Target sequence: MFNNIWRRSKLSLERVIKALERLGLTRIEAEVYVFTAKNGSQTILELCETLNYSKRQVNATLKTLIEEALITKKGNNYHAIPFEKALELLIEREKQEAQFVQERKEELLANWSKEK

Starting binder sequence: SQEEKNKVILDIGKYRARRAALFMVVNGGSAADLYAFADALKREKDEVLNAGPKAPKGENREHVSKVYDAQIDIVRSYARDLEAD

Computed backbone of the complex, before any changes:
């Protein structure tokens, strides 16, 4: 059996990427974040070559990740925040979105009851 | 705590605009596609603010306008980046 360590490593990484997607990241965002968090700081060129995305895709992804505070830029190098902090940030944003929907649900139900 | 609710609404609105713009870019959307989306948001803003008796009023109206403007600015920022490349 060829190198099951590679398969287990890839499966573990894929599970993390899938979890981040469930927390609202696009696939490319999750891949860029995870690769940068695992391997240390990255340049745009390194990300394009390793992840096989275009410069346009990587640039737009880094812009989004920076604005979401998951990655910071220092010169031409991009740094991921620690994974635990990224999880806390993403979970908090999902809670905020759910709370927003919940508040509108309560308003709608109250109005429905008035119509009786 | 209305100020806290307004900040959350603004932050969610910005987040959704960033995700929408990124999704368009990643799937091959052009700068023109992004400008068209921003223009659609502007039309929606105008429709909401001019909806007669149901239109938001006072401070709520100002906040609704602010959220739309933030979303429009974000989408246009992604469009401009595509033009620069």
């Amino acid at each position: 059996m060829f190198n099951n360590i590679w398969r287990r490593s890839k499966l573990s990484l894929e599970r993390v990427i899938k979890a981040l997607e469930r927390l609202g990241l696009t696939r490319i965002e999750a891949e860029v974040y995870v690769f940068t968090a695992k391997n240390g700081s990255q340049t745009i060129l390194e990300l394009c070559e390793t992840l096989n995305y275009s410069k346009r895709q990587v640039n737009a992804t880094l812009k989004t990740l920076i604005e979401e505070a998951l990655i910071t830029k220092k010169g031409n190098n991009y740094h991921a925040i620690p994974f635990e902090k990224a999880l806390e940030l993403l979970i908090e944003r999902e809670k905020q979105e759910a709370q927003f929907v919940q508040e509108r649900k309560e308003e709608l139900l109250a109005n429905w009851s008035k119509e009786k | 705590s209305q100020e806290e609710k307004n900040k959350v609404i603004l932050d969610i609105g910005k987040y959704r605009a960033r995700r929408a713009a990124l999704f368009m870019v990643v799937n091959g959307g052009s700068a023109a596609d992004l400008y068209a989306f921003a223009d659609a948001l502007k039309r929606e803003k105008d429709e909401v603010l001019n909806a007669g008796p149901k239109a938001p009023k006072g401070e709520n109206r100002e906040h609704v306008s602010k959220v739309y403007d933030a979303q429009i600015d974000i989408v246009r920022s992604y469009a401009r980046d595509l033009e620069a490349d």

The target was a TrmB N-terminal domain-containing transcription regulator from TACK-group archaea, and the design an 85-residue minibinder. The binder's first helix lay across a largely helical target surface that included Glu29, Ala60, Thr64, Glu67, Glu68, Arg93, Gln96, Glu97 and Phe100. Its third helix met target Arg56, Lys63 and Thr64. All structures and outcomes were computational predictions, not laboratory measurements.

## Variant 1

Mutation p.Gly13Phe replaced a first-helix residue that had no stable target contact. The variant was predicted to bind more avidly than the parent sequence and was carried forward. Phe13 rested against target Phe100, probably extending the hydrophobic patch formed by binder Ile9 and Ile12.

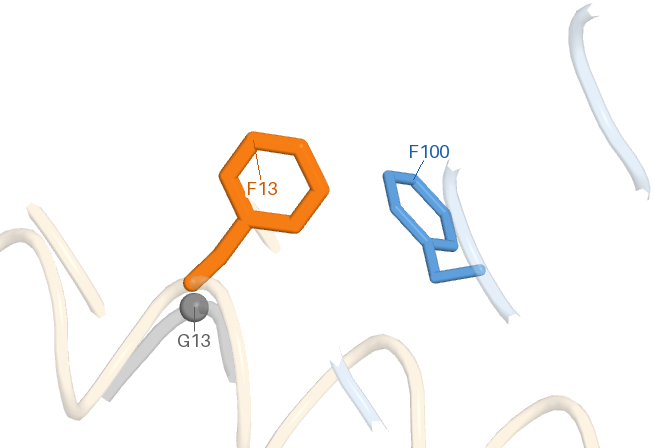
Mutation p.Gly13Phe beside target Phe100, with the old residue gray, the new one orange and the target blue. Each close-up shows one of several predicted models, with close polar atoms joined by dashes; the description keeps to bonds found in a majority of the models.

## Variant 2

Mutations p.Leu22Ala and p.Asp81Met were combined. Leu22 had contacted target Glu29, Ala60, Thr61 and Thr64, while third-helix Asp81 had formed a salt bridge with target Lys63. Predicted binding was about equivalent, and the parent sequence was kept. Ala22 only grazed Thr64, whereas Met81 lay against target Asn59, Ala60 and Lys63, so gains may have offset losses.

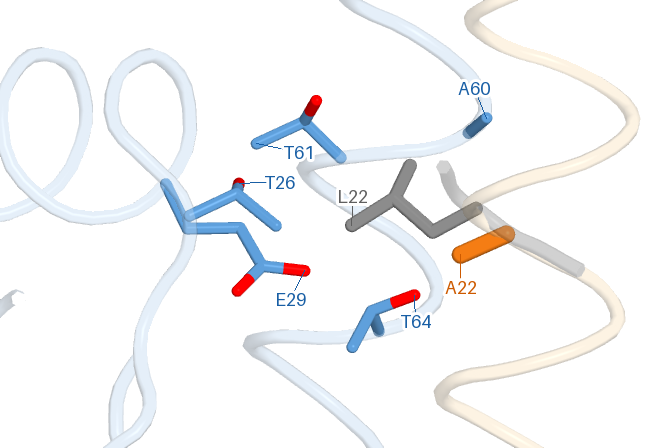
Mutation p.Leu22Ala with target Glu29, Ala60, Thr61 and Thr64.

## Variant 3

Mutation p.Asp85Gln altered the binder's terminal residue, which had no persistent target contact. The prediction was a probable impairment, and it was discarded. Gln85 only brushed target Arg56 and Asn59, and these contacts did not explain the result.

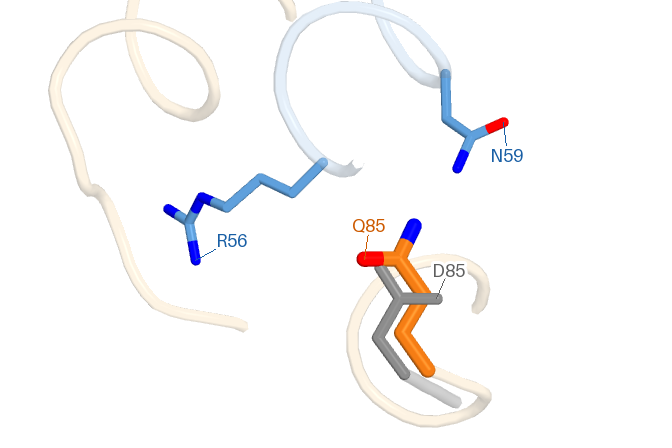
Mutation p.Asp85Gln with target Arg56 and Asn59.

## Variant 4

Mutations p.Arg16Asn and p.Ser30Asn changed an arginine paired with target Glu97 and a loop serine in marginal contact with target Arg56. The variant was expected to come out far behind the parent sequence and was dropped. It could not be placed reliably on the target. Loss of the salt bridge was a plausible cause, although neither mutation was isolated.

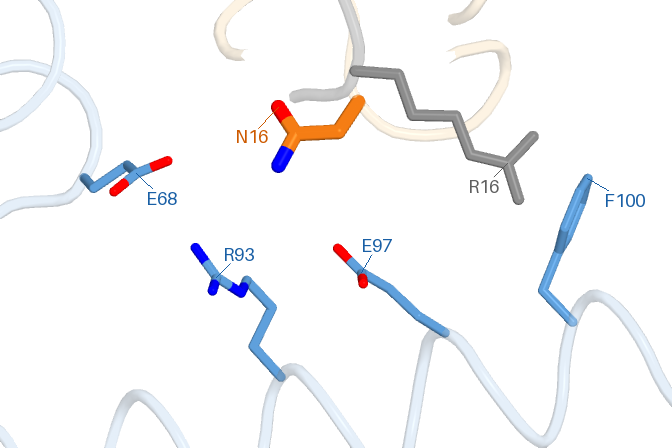
Mutation p.Arg16Asn with target Glu68, Arg93, Glu97 and Phe100.

## Variant 5

Mutations p.Tyr15Arg and p.Val26Asn were made together. Tyr15 had rested against target Glu68 and Arg93; Val26 had contacted target Ile28 and made a backbone hydrogen bond to target Gln57. Recognition was predicted to improve greatly, and both were adopted. Arg15 kept the tyrosine's contacts, adding a hydrogen bond to target Gln96 and a salt bridge with target Glu97, which perhaps outweighed repulsion from Arg93. Asn26 made only glancing contacts.

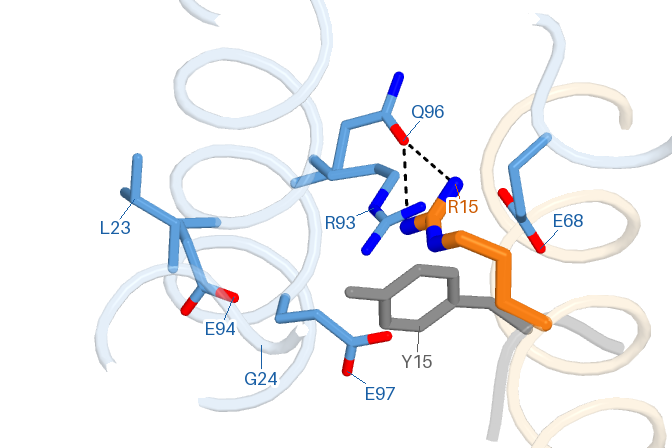
Mutation p.Tyr15Arg with target Glu68, Arg93, Gln96 and Glu97.

## Variant 6

Mutations p.Phe23Gln and p.Gly29Ser replaced a phenylalanine without lasting target contact and a loop glycine whose backbone hydrogen-bonded to target Arg56. The variant was predicted to bind more avidly and became the parent sequence. Ser29 kept that bond and Gln23 gained no stable partner, so the contacts left the improvement unexplained.

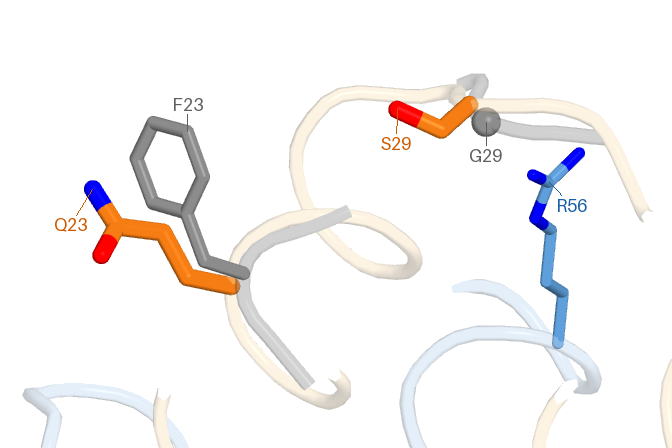
Mutations p.Gly29Ser and p.Phe23Gln with target Arg56.

## Variant 7

Mutations p.Arg18Tyr and p.Arg19Asn removed salt bridges from Arg18 to target Glu67 and Glu68, and from Arg19 to target Glu29 and Glu68. The pair produced looser predicted binding and was rejected. Tyr18 lay against target Thr64 and Glu67, while Asn19 scarcely reached the surface. Neutral side chains probably complemented this acidic patch less well.

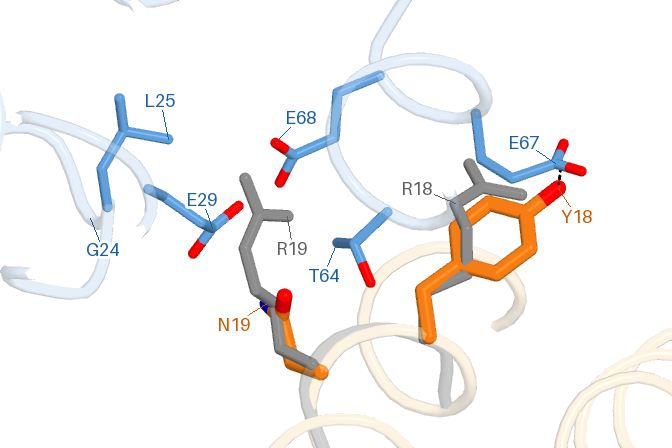
Mutations p.Arg18Tyr and p.Arg19Asn with target Glu29, Thr64, Glu67 and Glu68.

## Variant 8

Mutations p.Val8Gln and p.Arg15Glu changed residues that both contacted target Gln96; Arg15 also lay against target Glu68 and Arg93. A large impairment was predicted, and neither was kept. Gln8 lost contact. Glu15 formed a salt bridge with Arg93 but sat near target Glu68 and Glu97, where repulsion may have outweighed that gain.

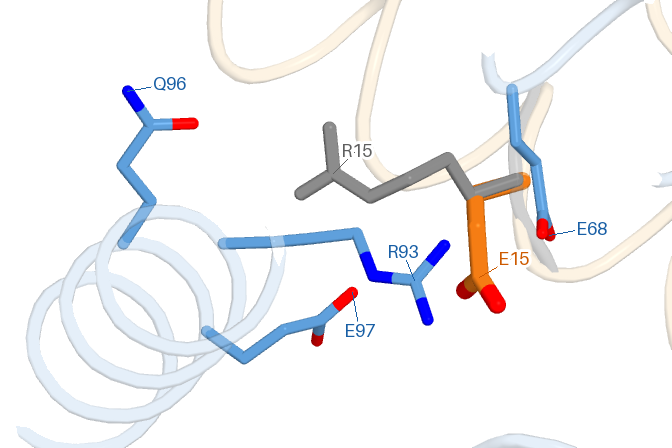
Mutation p.Arg15Glu with target Glu68, Arg93, Gln96 and Glu97.

## Variant 9

Mutation p.Leu22Gln introduced a polar side chain where leucine had contacted target Glu29, Ala60 and Thr64. It was expected to come out level with the parent sequence, which was retained. Gln22 fitted the same site and hydrogen-bonded to Glu29 and Thr64, plausibly compensating for lost hydrophobic contact.

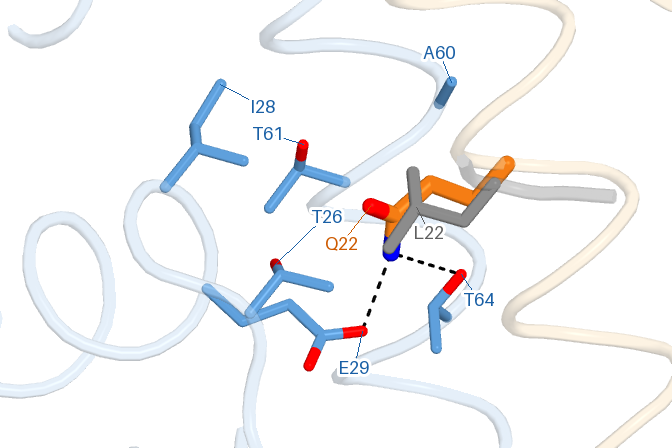
Mutation p.Leu22Gln with target Glu29, Ala60, Thr61 and Thr64.

## Variant 10

Mutation p.Ser77Ala removed a third-helix hydroxyl that had hydrogen-bonded to target Lys63. Recognition was predicted to deteriorate, so serine stayed. Ala77 only grazed the lysine, suggesting that the hydrogen bond had been useful.

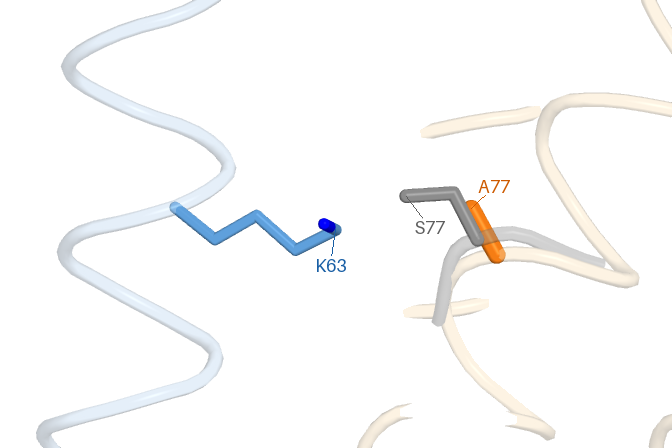
Mutation p.Ser77Ala with target Lys63.

## Variant 11

Mutation p.Asp85Leu replaced the terminal aspartate, which now lightly touched target Arg56 and Asn59. The variant was predicted to bind about as avidly as the parent sequence and was not adopted. Leu85 settled against Arg56. Since leucine was also neutral, charge loss alone seemed insufficient to explain the earlier glutamine result.

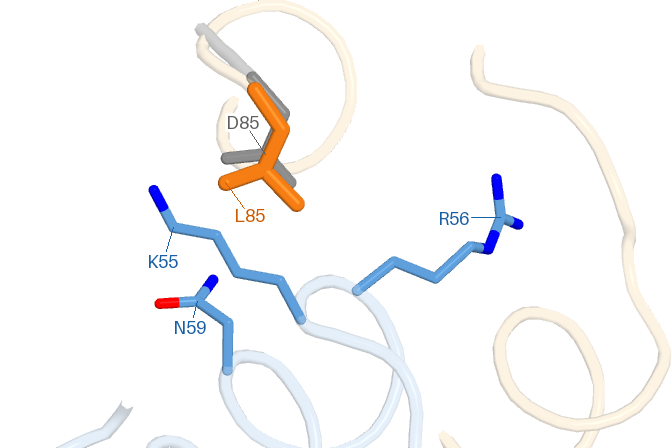
Mutation p.Asp85Leu with target Lys55, Arg56 and Asn59.

## Variant 12

Mutation p.Ile12Asp replaced a side chain nestled against target Gln96, Glu97 and Phe100. It produced much looser predicted binding and was discarded. Asp12 lost those contacts and brought negative charge near Glu97, while binder Val8, Phe13 and Arg15 also lost interactions. Ile12 therefore appeared to anchor this end of the helix.

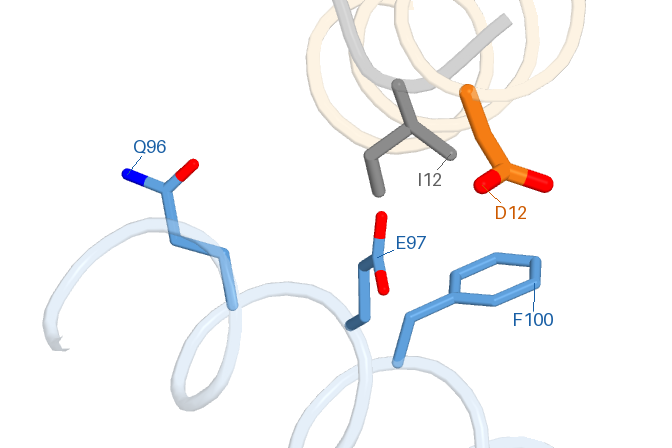
Mutation p.Ile12Asp with target Gln96, Glu97 and Phe100.

## Variant 13

Mutations p.Arg15Gln and p.Ser29Asp changed the arginine contacting target Glu68, Arg93 and Gln96, and the serine whose backbone bonded to target Arg56. The prediction was a severe impairment, and both were dropped. Gln15 retained only Arg93, and Asp29 merely skimmed Arg56. Either loss could have contributed.

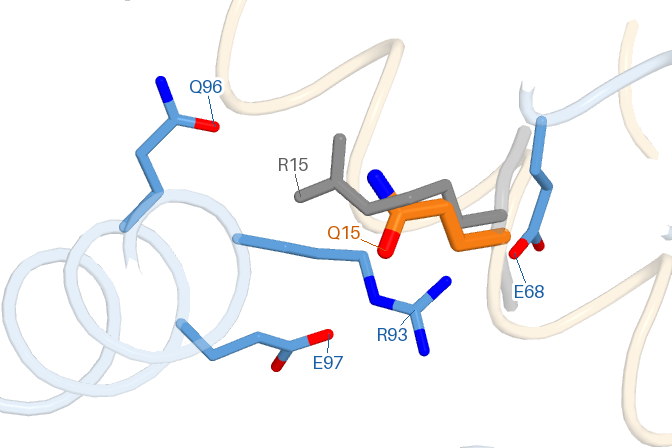
Mutation p.Arg15Gln with target Glu68, Arg93, Gln96 and Glu97.

## Variant 14

Mutations p.Leu22Asp and p.Ser29Glu replaced the leucine against target Glu29, Ala60 and Thr64, and the serine bonded to target Arg56. The variant was expected to fall far behind the parent sequence and was rejected. Binder Glu29 preserved the backbone bond. Asp22 hydrogen-bonded to Thr64 but approached the target's Glu29, suggesting charge repulsion.

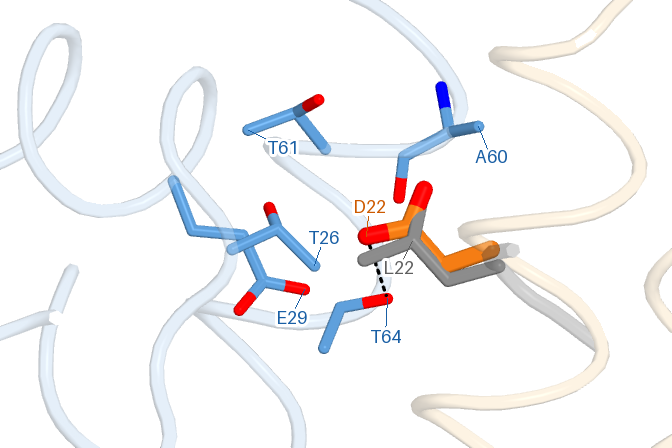
Mutation p.Leu22Asp with target Glu29, Ala60, Thr61 and Thr64.

## Variant 15

Mutations p.Arg15Thr and p.Arg19Tyr replaced arginines that had, respectively, hydrogen-bonded to target Gln96 and formed salt bridges with target Glu29 and Glu68. Recognition was predicted to deteriorate, and the parent sequence stood. Thr15 hydrogen-bonded to Glu68, and Tyr19 made broad contact, including hydrogen bonds to target Glu29 and Arg93. These apparently did not make up for the arginines' charge and reach.

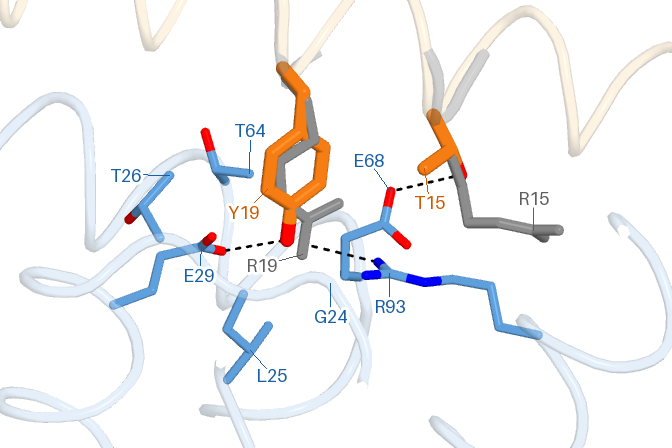
Mutations p.Arg19Tyr and p.Arg15Thr with target Thr26, Glu29, Thr64, Glu68 and Arg93.

## Variant 16

Mutation p.Leu22Asp was examined alone, again replacing the leucine against target Glu29, Ala60 and Thr64. The variant was predicted to bind far less avidly and was discarded. Asp22 again bonded to Thr64 and lay near Glu29. It was thus sufficient for a large loss, and the tolerance of glutamine pointed to charge rather than polarity.

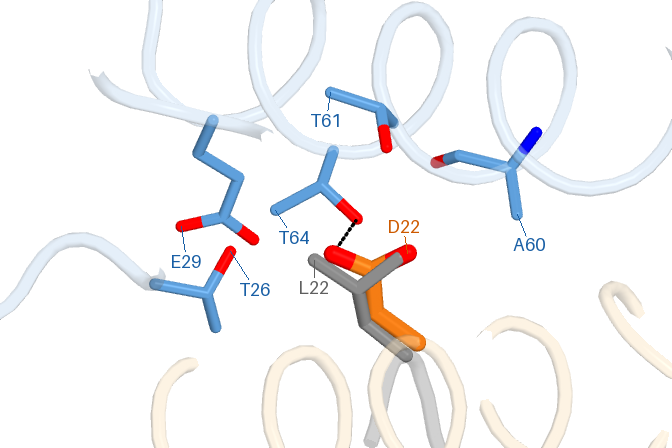
Mutation p.Leu22Asp with target Thr26, Glu29, Ala60 and Thr64.

## Variant 17

Mutation p.Asn26Val restored the starting residue where asparagine had rested against target Ile28. It produced tighter predicted binding and was carried forward. Val26 contacted Ile28 and made the backbone hydrogen bond to target Gln57, while binder Leu22 reached target Thr61. Valine probably suited its nonpolar neighbor better, implying that Arg15 had driven the gain in variant 5.

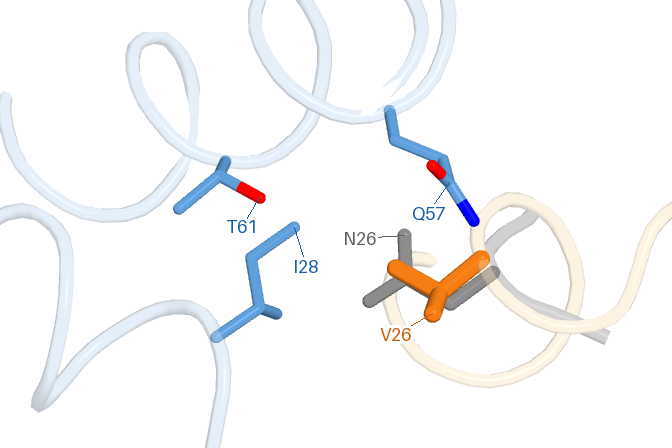
Mutation p.Asn26Val with target Ile28, Gln57 and Thr61.

## Variant 18

Mutations p.Phe13Met and p.Arg18Gln replaced the ring against target Phe100 and an arginine that contacted target Glu67 and paired with target Glu68. The prediction was a probable impairment, and neither was kept. Met13 had no stable contact, and Gln18 retained Glu67 without the salt bridge. Both losses may have mattered.

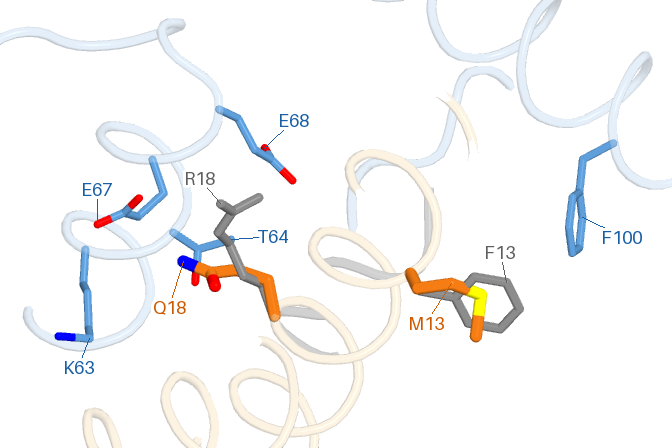
Mutations p.Arg18Gln and p.Phe13Met with target Glu67, Glu68 and Phe100.

## Final design and target preferences

Variant 17 was the best design overall, carrying p.Gly13Phe, p.Tyr15Arg, p.Phe23Gln and p.Gly29Ser. Its interface was modelled with confidence, and it was predicted to bind far better than the starting design.

Final binder sequence: SQEEKNKVILDIFKRRARRAALQMVVNGSSAADLYAFADALKREKDEVLNAGPKAPKGENREHVSKVYDAQIDIVRSYARDLEAD

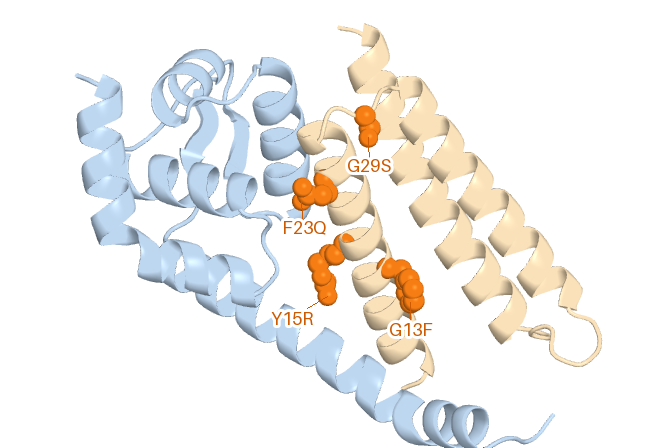
The final complex, with the target pale blue, the binder pale orange and side chains differing from the start as orange spheres.

The predictions favored hydrophobic side chains at both ends of the first helix's binding face: Ile12 and Phe13 against target Phe100, and Val26 against target Ile28. Between them, they favored arginines at binder positions 15, 16, 18 and 19, facing a largely acidic surface, although these were only replaced in paired mutations. Position 22 accepted leucine or glutamine, and on the third helix the Ser77 hydroxyl was preferred beside target Lys63.

The predictions chiefly disfavored acidic residues near target glutamates: aspartate at binder position 12 or 22 and, with less certainty, glutamate at 15. Trading the arginines for neutral residues was also disfavored, even when new contacts formed.